# Nanobody variants against a LytTR family transcriptional regulator

Target, a LytTR family transcriptional regulator from Prevotella sp. P2-180: MQTNISFSTYNEMYIVDCEKVIYLEADDHYTHVHYLTGAHFMVPFGLSEVMSSVDNVLSNDSFLLRLGRKYVVNLRAVFHVNTVKQVLVLSDNHGNSYSLNLPKATLRQLIDIMSEKTAHRQV

Starting nanobody (both chains are numbered sequentially): QVQLVESGGGLVQAGDSLRLSCAASGLTFSRYTMGWFRQAPGREREFVASIYGNGRTRYGTDSVKGRFAISRDNAKNTMYLQMNSLKPEDTAVYYCAAGYFSDSEEDYQYWGQGTQVTVSS

Backbone model:
């Protein structure tokens, strides 16, 4: 299944492969795109607009989750969630890790989502 | 495409109860915080209640908290608002919204078209 999303301005087109994304980060009217490969670039569209495109492509089977105003994260890359230190650690398949600071309440919600996703494995 | 469709609005009398529904499609429902907002004529849209994917709830004001109950059924992709002891001041268009971990209007990505609730005295 193709998971590319595209954005155009008057003079430019940006193509983002959702499968390569480890996380997205809001920066005012821009979004930082962080790929699992370590590539990092910006698109001139706010995070809400980018997430709308992600939802259209991934629909009911999204591995990208909006976490508050600042981040969208790849749930397949979640390694460690620490609500006390307010840190989310994402890990790629190449030994790199990415630490994101998030409010405790947001991290609590992530833990609950991840626990529901894996609840059957304990039985 | 993501769609949110409200239903269950109508004309009722003060003291009555009413249950609103919001059917969602085109998104991973359990991953979204769902919310209800309302807008009375000549007033700004105001937060009524929200429910996180895990069922945790928030309410906008003390008068709503004791009378309204938000709930969700993730298996049916549906959110509900049970409204009890309705008052004329509850008259408004009620909007369903889907967003992320907040009670702020700007944090809601998707919106329904609204359903009218009218409470006569």

All structures and outcomes here come from computation, and none is measured in an assay.

Variant 1. Predicted binding verdict for asparagine 54 to aspartate in the binder: worsened. In the parent sequence, this CDR2 residue only grazes the target's Asp112 and Glu116, and with aspartate the model cannot place the nanobody reliably. The shape hardly differs, so the likely cause is a new negative charge facing an acidic stretch of helix.

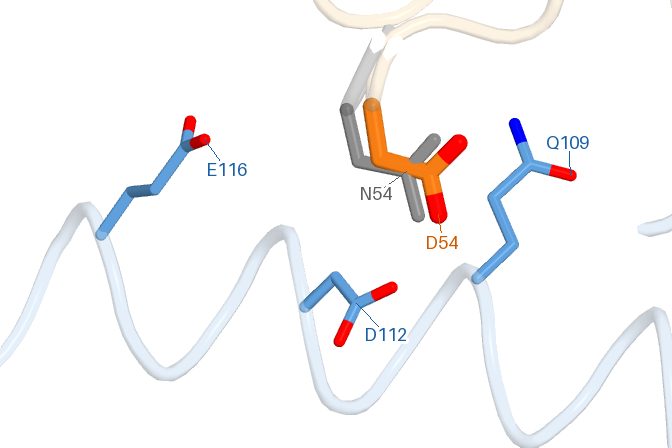
Asparagine 54 to aspartate, with the old side chain in gray, the new one in orange and target Gln109, Asp112 and Glu116 in blue. In every panel, a dashed line is a polar contact in that particular model; a bond that most other predictions lack is treated as absent in the text.

Variant 2. With tyrosine 32 to glycine applied, binding is predicted to be reduced. The binder's Tyr32, in CDR1, hydrogen-bonds to Asp55 on a target helix. Glycine has no side chain to reach that carboxylate and may also loosen the loop. No dependable model of the complex emerges.

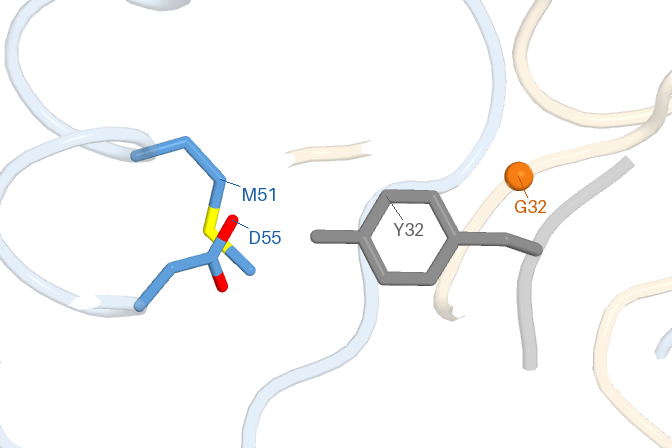
Tyrosine 32 to glycine, near target Met51 and Asp55.

Variant 3. Against the parent sequence, asparagine 54 to tyrosine together with glutamine 109 to serine computes as negative for binding. The binder's Gln109, in CDR3, rests on target Ser48 and hydrogen-bonds to its backbone. Serine may be too short for this, while tyrosine may crowd the edge by target Asp112 and Glu116. The docking becomes uncertain, and either change could be responsible.

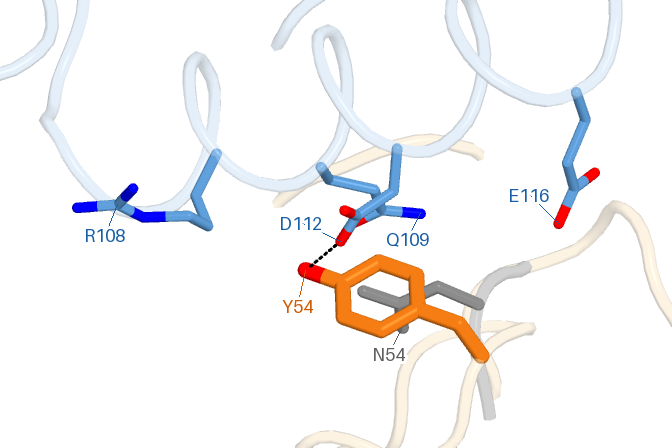
Asparagine 54 to tyrosine, near target Arg108, Gln109, Asp112 and Glu116.

Variant 4. For tyrosine 52 to isoleucine, the prediction is that binding deteriorates. The binder's Tyr52, in CDR2, lies against the target's Gln109, and the isoleucine variant finds no settled position on the target. That contact alone is a thin explanation, and the ring may also help shape the binder's own loops.

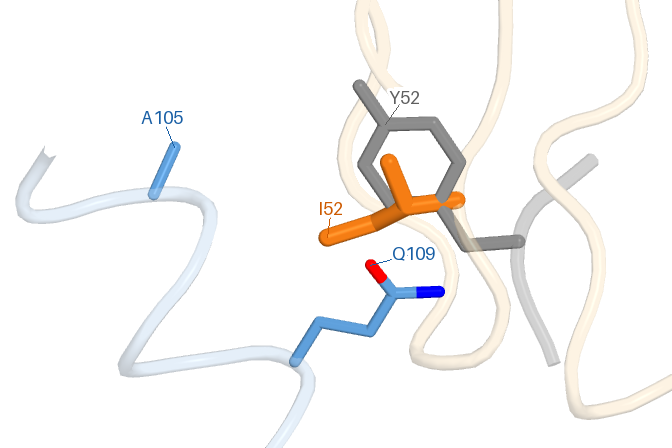
Tyrosine 52 to isoleucine, near target Ala105 and Gln109.

Variant 5. The serine 104 to lysine change is predicted to be neutral for binding. This CDR3 serine just brushes target Arg69. Lysine brings a like charge close to it, and the binder's Glu106 stops packing against that arginine. A flexible side chain at the rim can probably turn toward solvent, which would limit the cost. The change is not kept.

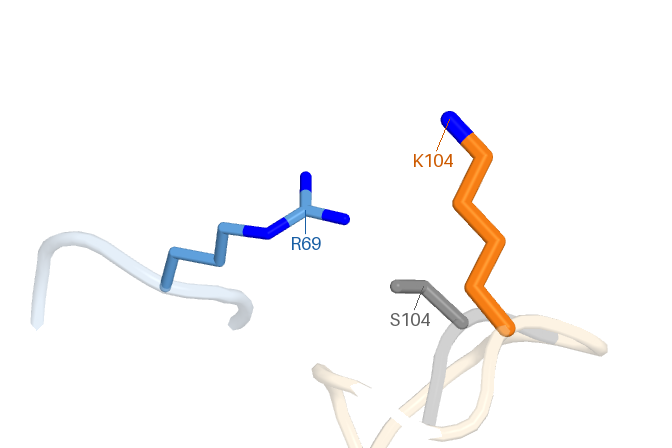
Serine 104 to lysine, beside target Arg69.

Variant 6. With phenylalanine 101 to histidine and glutamate 106 to tryptophan, modelled binding weakens. In the parent's CDR3, Phe101 sits against target Leu67 and Gln109, and Glu106 forms a salt bridge with target Arg69. The variant makes the first position more polar and removes the charge from the second. Its placement is unreliable, and the two effects cannot be separated.

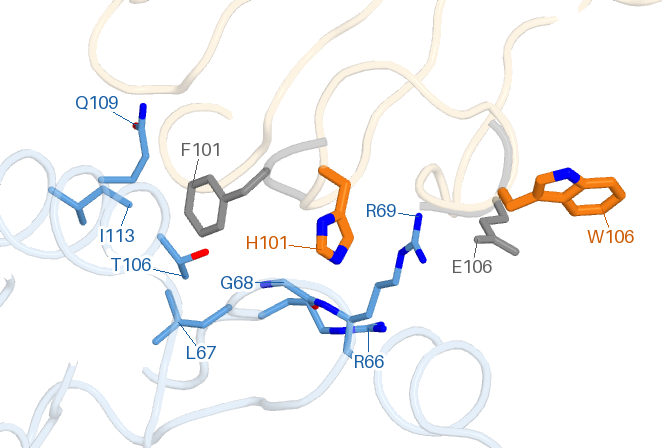
Phenylalanine 101 to histidine and glutamate 106 to tryptophan, overlaid on the parent's pose near target Arg66, Leu67, Gly68, Arg69, Thr106, Gln109 and Ile113.

Variant 7. The computed verdict on tyrosine 100 to leucine is worsened binding. The binder's Tyr100, in CDR3, hydrogen-bonds to target Arg66 and lies across Arg66, Gly68 and Arg69, where a strand runs into a loop. A flat ring with a hydroxyl suits a surface lined with arginines. Leucine offers neither feature, which may be why no clear binding mode remains.

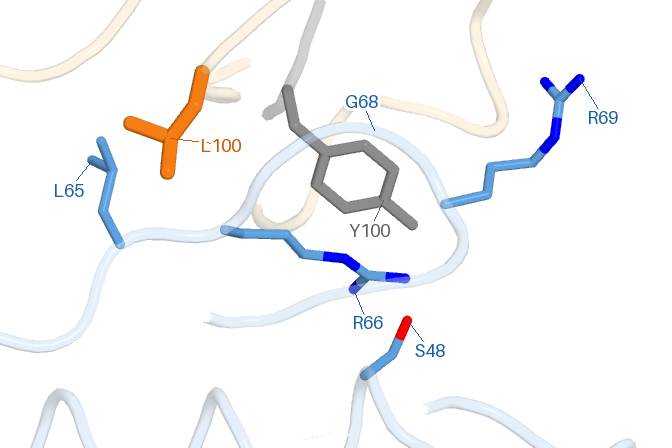
Tyrosine 100 to leucine, near target Ser48, Leu65, Arg66, Gly68 and Arg69.

Variant 8. With tyrosine 110 to phenylalanine in place, binding is expected to be reduced. The binder's Tyr110, at the end of CDR3, hydrogen-bonds to target Asp55, as its Tyr32 does. Phenylalanine lacks only the hydroxyl, yet the model is no longer sure of the complex. This points to the hydrogen bond as the feature that matters.

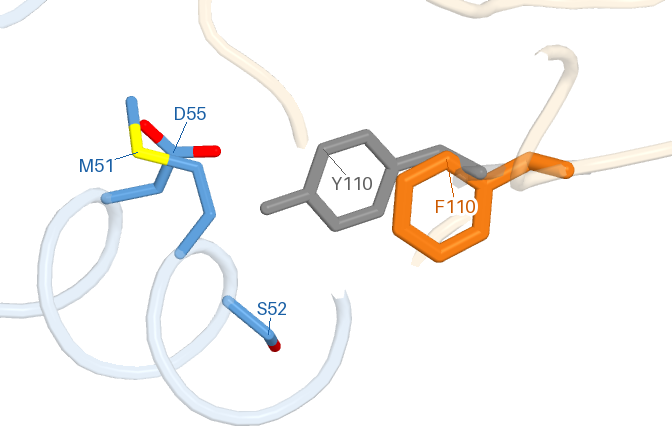
Tyrosine 110 to phenylalanine, near target Met51, Ser52 and Asp55.

Variant 9. Compared with the parent sequence, tyrosine 32 to aspartate plus aspartate 107 to glutamine is computed to be negative for binding. The first change replaces a hydrogen-bond donor to target Asp55 with a like charge. The second removes the charge behind a CDR3 salt bridge to target Arg69. The predicted arrangement is unreliable, and this pair does not show how much each change contributes.

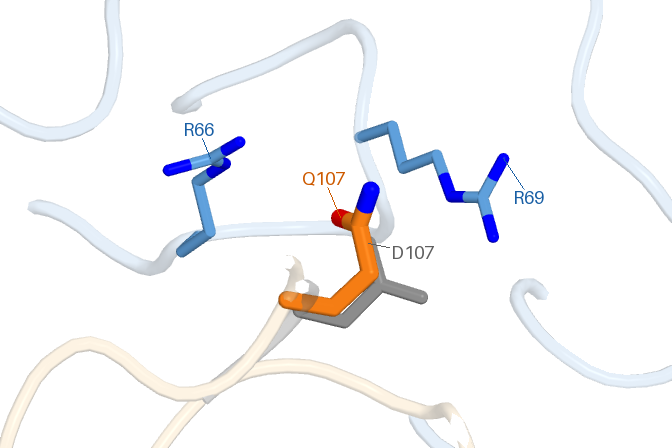
Aspartate 107 to glutamine, overlaid on the parent's pose near target Arg66 and Arg69.

Variant 10. The modelled takeaway for serine 102 to arginine is that binding deteriorates. The binder's Ser102, in CDR3, has no lasting contact with the target, so no lost interaction explains why the docking becomes doubtful. A long, positive side chain may be hard to accommodate here, near target Arg69.

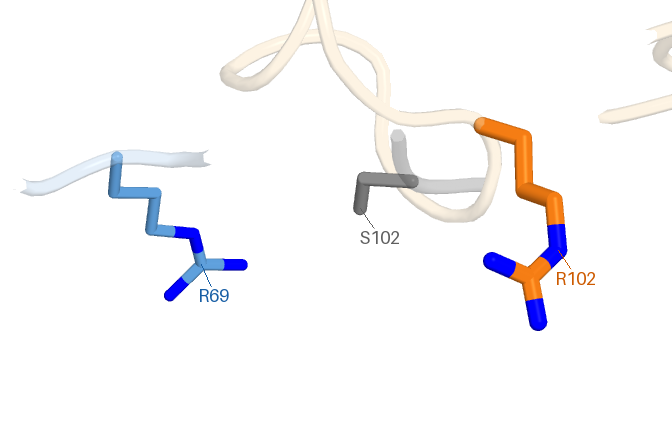
Serine 102 to arginine, overlaid on the parent's pose near target Arg69.

Variant 11. The tyrosine 32 to aspartate change, on its own, is predicted to hurt binding. The complex is again poorly defined, even with the binder's Asp107 intact. As with glycine, the likely cause is loss of the tyrosine's hydrogen bond to target Asp55, here perhaps compounded by repulsion between carboxylates.

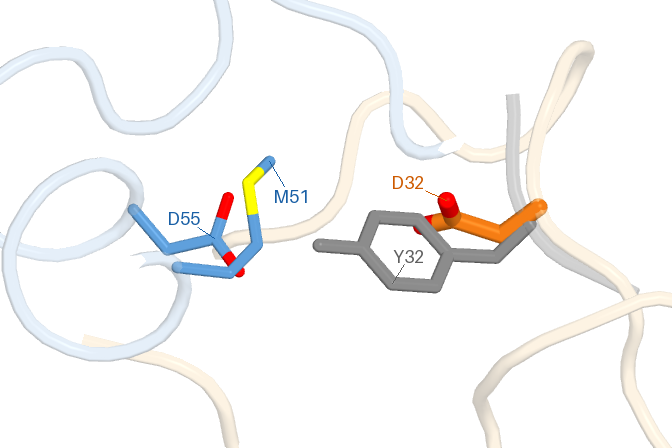
Tyrosine 32 to aspartate, overlaid on the parent's pose near target Met51 and Asp55.

Variant 12. With arginine 31 to tyrosine and tyrosine 32 to glycine, predicted binding weakens. The binder's Arg31, in CDR1, hydrogen-bonds to the backbone of target Ser62 and leans on Leu65 and Leu75, close to the like charge of Lys117. The variant has no trustworthy placement. Glycine at 32 has that effect alone, so this says little about tyrosine at 31.

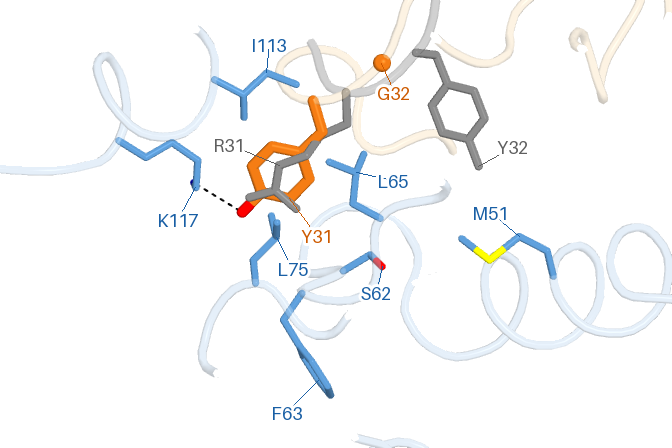
Arginine 31 to tyrosine and tyrosine 32 to glycine, near target Met51, Ser62, Phe63, Leu65, Leu75, Ile113 and Lys117.

Variant 13. Predicted verdict for threonine 28 to asparagine with serine 102 to threonine: binding is steady. The binder's Thr28, in CDR1, hydrogen-bonds to the backbone of a target loop at Ser59, Asn60 and Ser62. Asparagine keeps bonds to Ser59 and Asn60 but not Ser62, so another small polar residue seems an adequate substitute. Binder Thr102 makes no consistent contact, and binder Tyr100 loses its hydrogen bond to target Arg66. The parent sequence stays as it is.

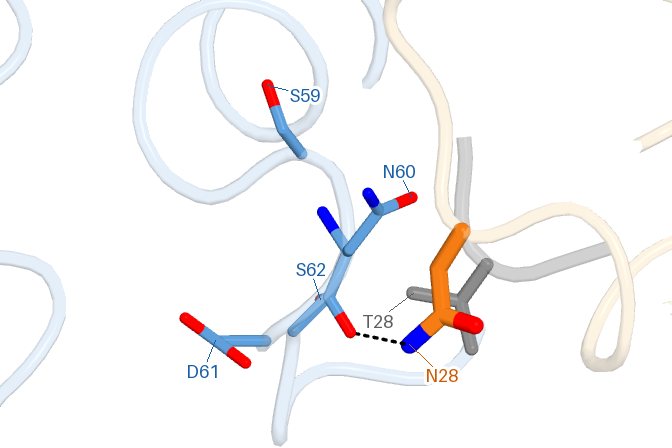
Threonine 28 to asparagine, beside target Ser59, Asn60, Asp61 and Ser62.

Variant 14. With glycine 26 to asparagine and arginine 31 to tyrosine applied, predicted binding is greatly enhanced. In CDR1, Gly26 only skims target Asp55, whereas Asn26 hydrogen-bonds through its backbone to target Asn60. Binder Tyr31 retains the bond to the target's Ser62 backbone and the contact with Leu65 and Leu75, and adds packing against Ser62 and Ile113. A neutral ring plausibly suits this hydrophobic patch better than a positive charge next to target Lys117, although neither change is tested alone. Binder Tyr52 loses touch with target Gln109, so that contact appears dispensable here. This variant becomes the parent sequence.

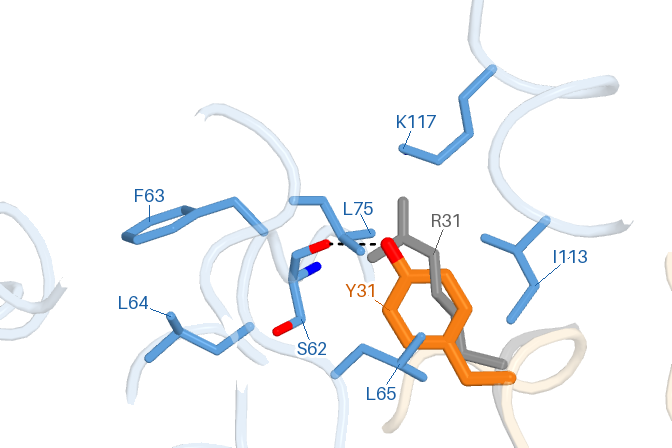
Arginine 31 to tyrosine, among target Ser62, Phe63, Leu64, Leu65, Leu75, Ile113 and Lys117.

Variant 15. Against the new parent, tyrosine 31 to tryptophan with phenylalanine 101 to tyrosine computes as negative for binding. Binder Trp31 extends its packing to target Phe63 and Lys117 but gives up the hydrogen bond to the Ser62 backbone. Binder Thr28 also loses bonds to the backbone of target Ser59 and Asp61. Position 101 touches target Ala105 with either ring. The larger side chain at 31 may push CDR1 off the target loop, though the added hydroxyl at 101 could contribute too.

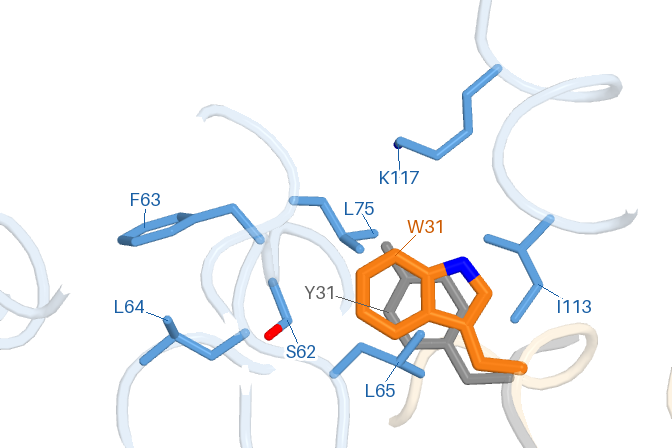
Tyrosine 31 to tryptophan, among target Ser62, Phe63, Leu64, Leu65, Leu75, Ile113 and Lys117.

Variant 16. For tyrosine 32 to leucine, binding is expected to deteriorate. Leucine cannot hydrogen-bond to target Asp55 and makes no persistent contact. The binder's Tyr100 now bonds to Asp55 and lies against it and Met51, but loses its bond to target Arg66. Binder Asp107 and Gln109 also lose their packing against target Arg69 and Ser48, respectively. CDR3 appears to cover the vacancy at the expense of its own contacts.

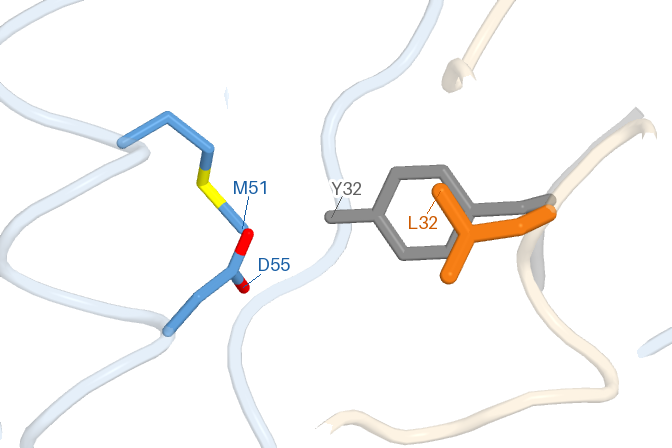
Tyrosine 32 to leucine, near target Met51 and Asp55.

Variant 17. The phenylalanine 101 to isoleucine change is predicted to help binding. In the current parent, Phe101 rests only on target Ala105. Isoleucine fits against target Leu67, Thr106, Gln109 and Ile113, and its backbone hydrogen-bonds to that of Gly68. Binder Asp103 gains contact with target Pro103 and a backbone hydrogen bond to Thr106, while binder Asn26 gains a bond to target Ser59. The compact, branched side chain probably lets CDR3 sit closer than the ring allows. This change is carried forward.

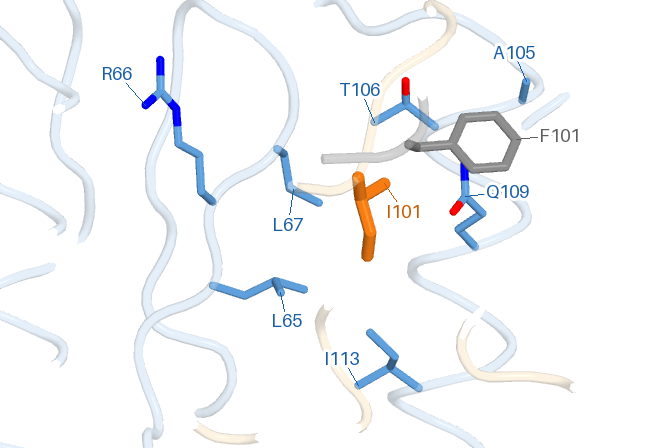
Phenylalanine 101 to isoleucine, among target Leu65, Arg66, Leu67, Ala105, Thr106, Gln109 and Ile113.

Variant 18. With serine 30 to arginine and serine 102 to isoleucine, modelled binding improves. In CDR1, Ser30 hardly reaches target Ile113, whereas Arg30 hydrogen-bonds to its backbone and forms a salt bridge with Glu116, despite nearby Lys117. Binder Ile102 trades the serine's backbone hydrogen bond to target Gln109 for packing against Arg69, and the backbone of binder Tyr31 now bonds to that glutamine. Binder Ile101 loses its contacts with target Leu67 and Gly68, and binder Asp103 leaves target Pro103. The salt bridge and new packing may outweigh these losses, but the credit cannot be divided. Both changes are kept.

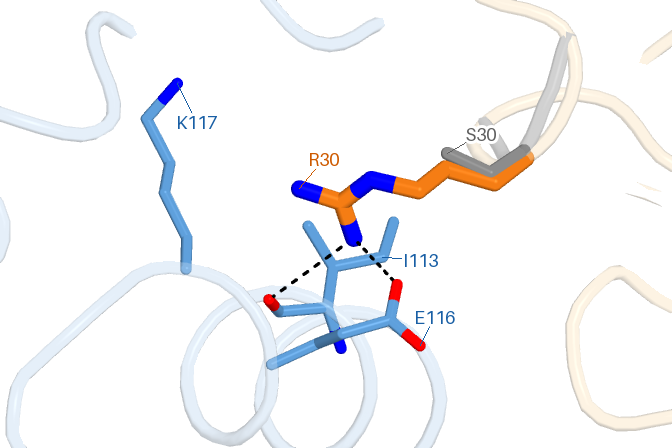
Serine 30 to arginine, near target Ile113, Glu116 and Lys117.

The best design overall is variant 18, which carries Asn26, Arg30, Tyr31, Ile101 and Ile102. It is predicted to bind far better than the starting nanobody, with a confidently modelled interface.

Final sequence: QVQLVESGGGLVQAGDSLRLSCAASNLTFRYYTMGWFRQAPGREREFVASIYGNGRTRYGTDSVKGRFAISRDNAKNTMYLQMNSLKPEDTAVYYCAAGYIIDSEEDYQYWGQGTQVTVSS

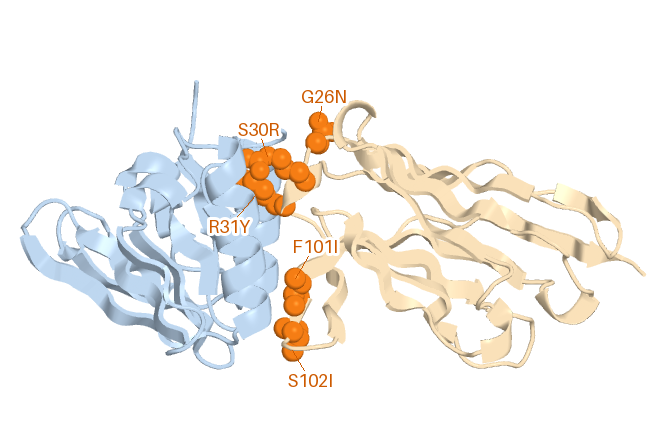
The final complex, with the target in pale blue, the binder in pale orange and the side chains that differ from the start as orange spheres.

For this target, the predictions favor a binder that holds on mainly through CDR1 and CDR3. The target's Asp55 wants hydrogen-bond donors, supplied by tyrosines at binder positions 32 and 110. Its loop from Ser59 to Ser62 offers backbone hydrogen bonds to a small polar residue at binder 28, and Asn60 also engages the binder's backbone at 26 and 27. The hydrophobic patch of target Leu65, Leu75 and Ile113 is best served by tyrosine at binder 31, which both packs and bonds to the Ser62 backbone.

Around target Arg66 and Arg69, the favored binder has tyrosine at 100, a compact nonpolar residue at 102 and an acid at 107, with glutamine at 109 reaching target Ser48. Isoleucine suits binder 101, against the target's Gln109. The acidic helix face at target Asp112 and Glu116 pairs with asparagine at binder 54 and arginine at 30. Support is firmest for positions 32, 54, 100, 101 and 110, where single changes shift the outcome.

The predictions argue against acids facing the target's acidic residues, arginine at binder 102, and replacing the binder's tyrosines at 32, 52, 100 or 110. They also suggest avoiding extra bulk that gains packing at the cost of CDR1's hydrogen bonds to the target loop.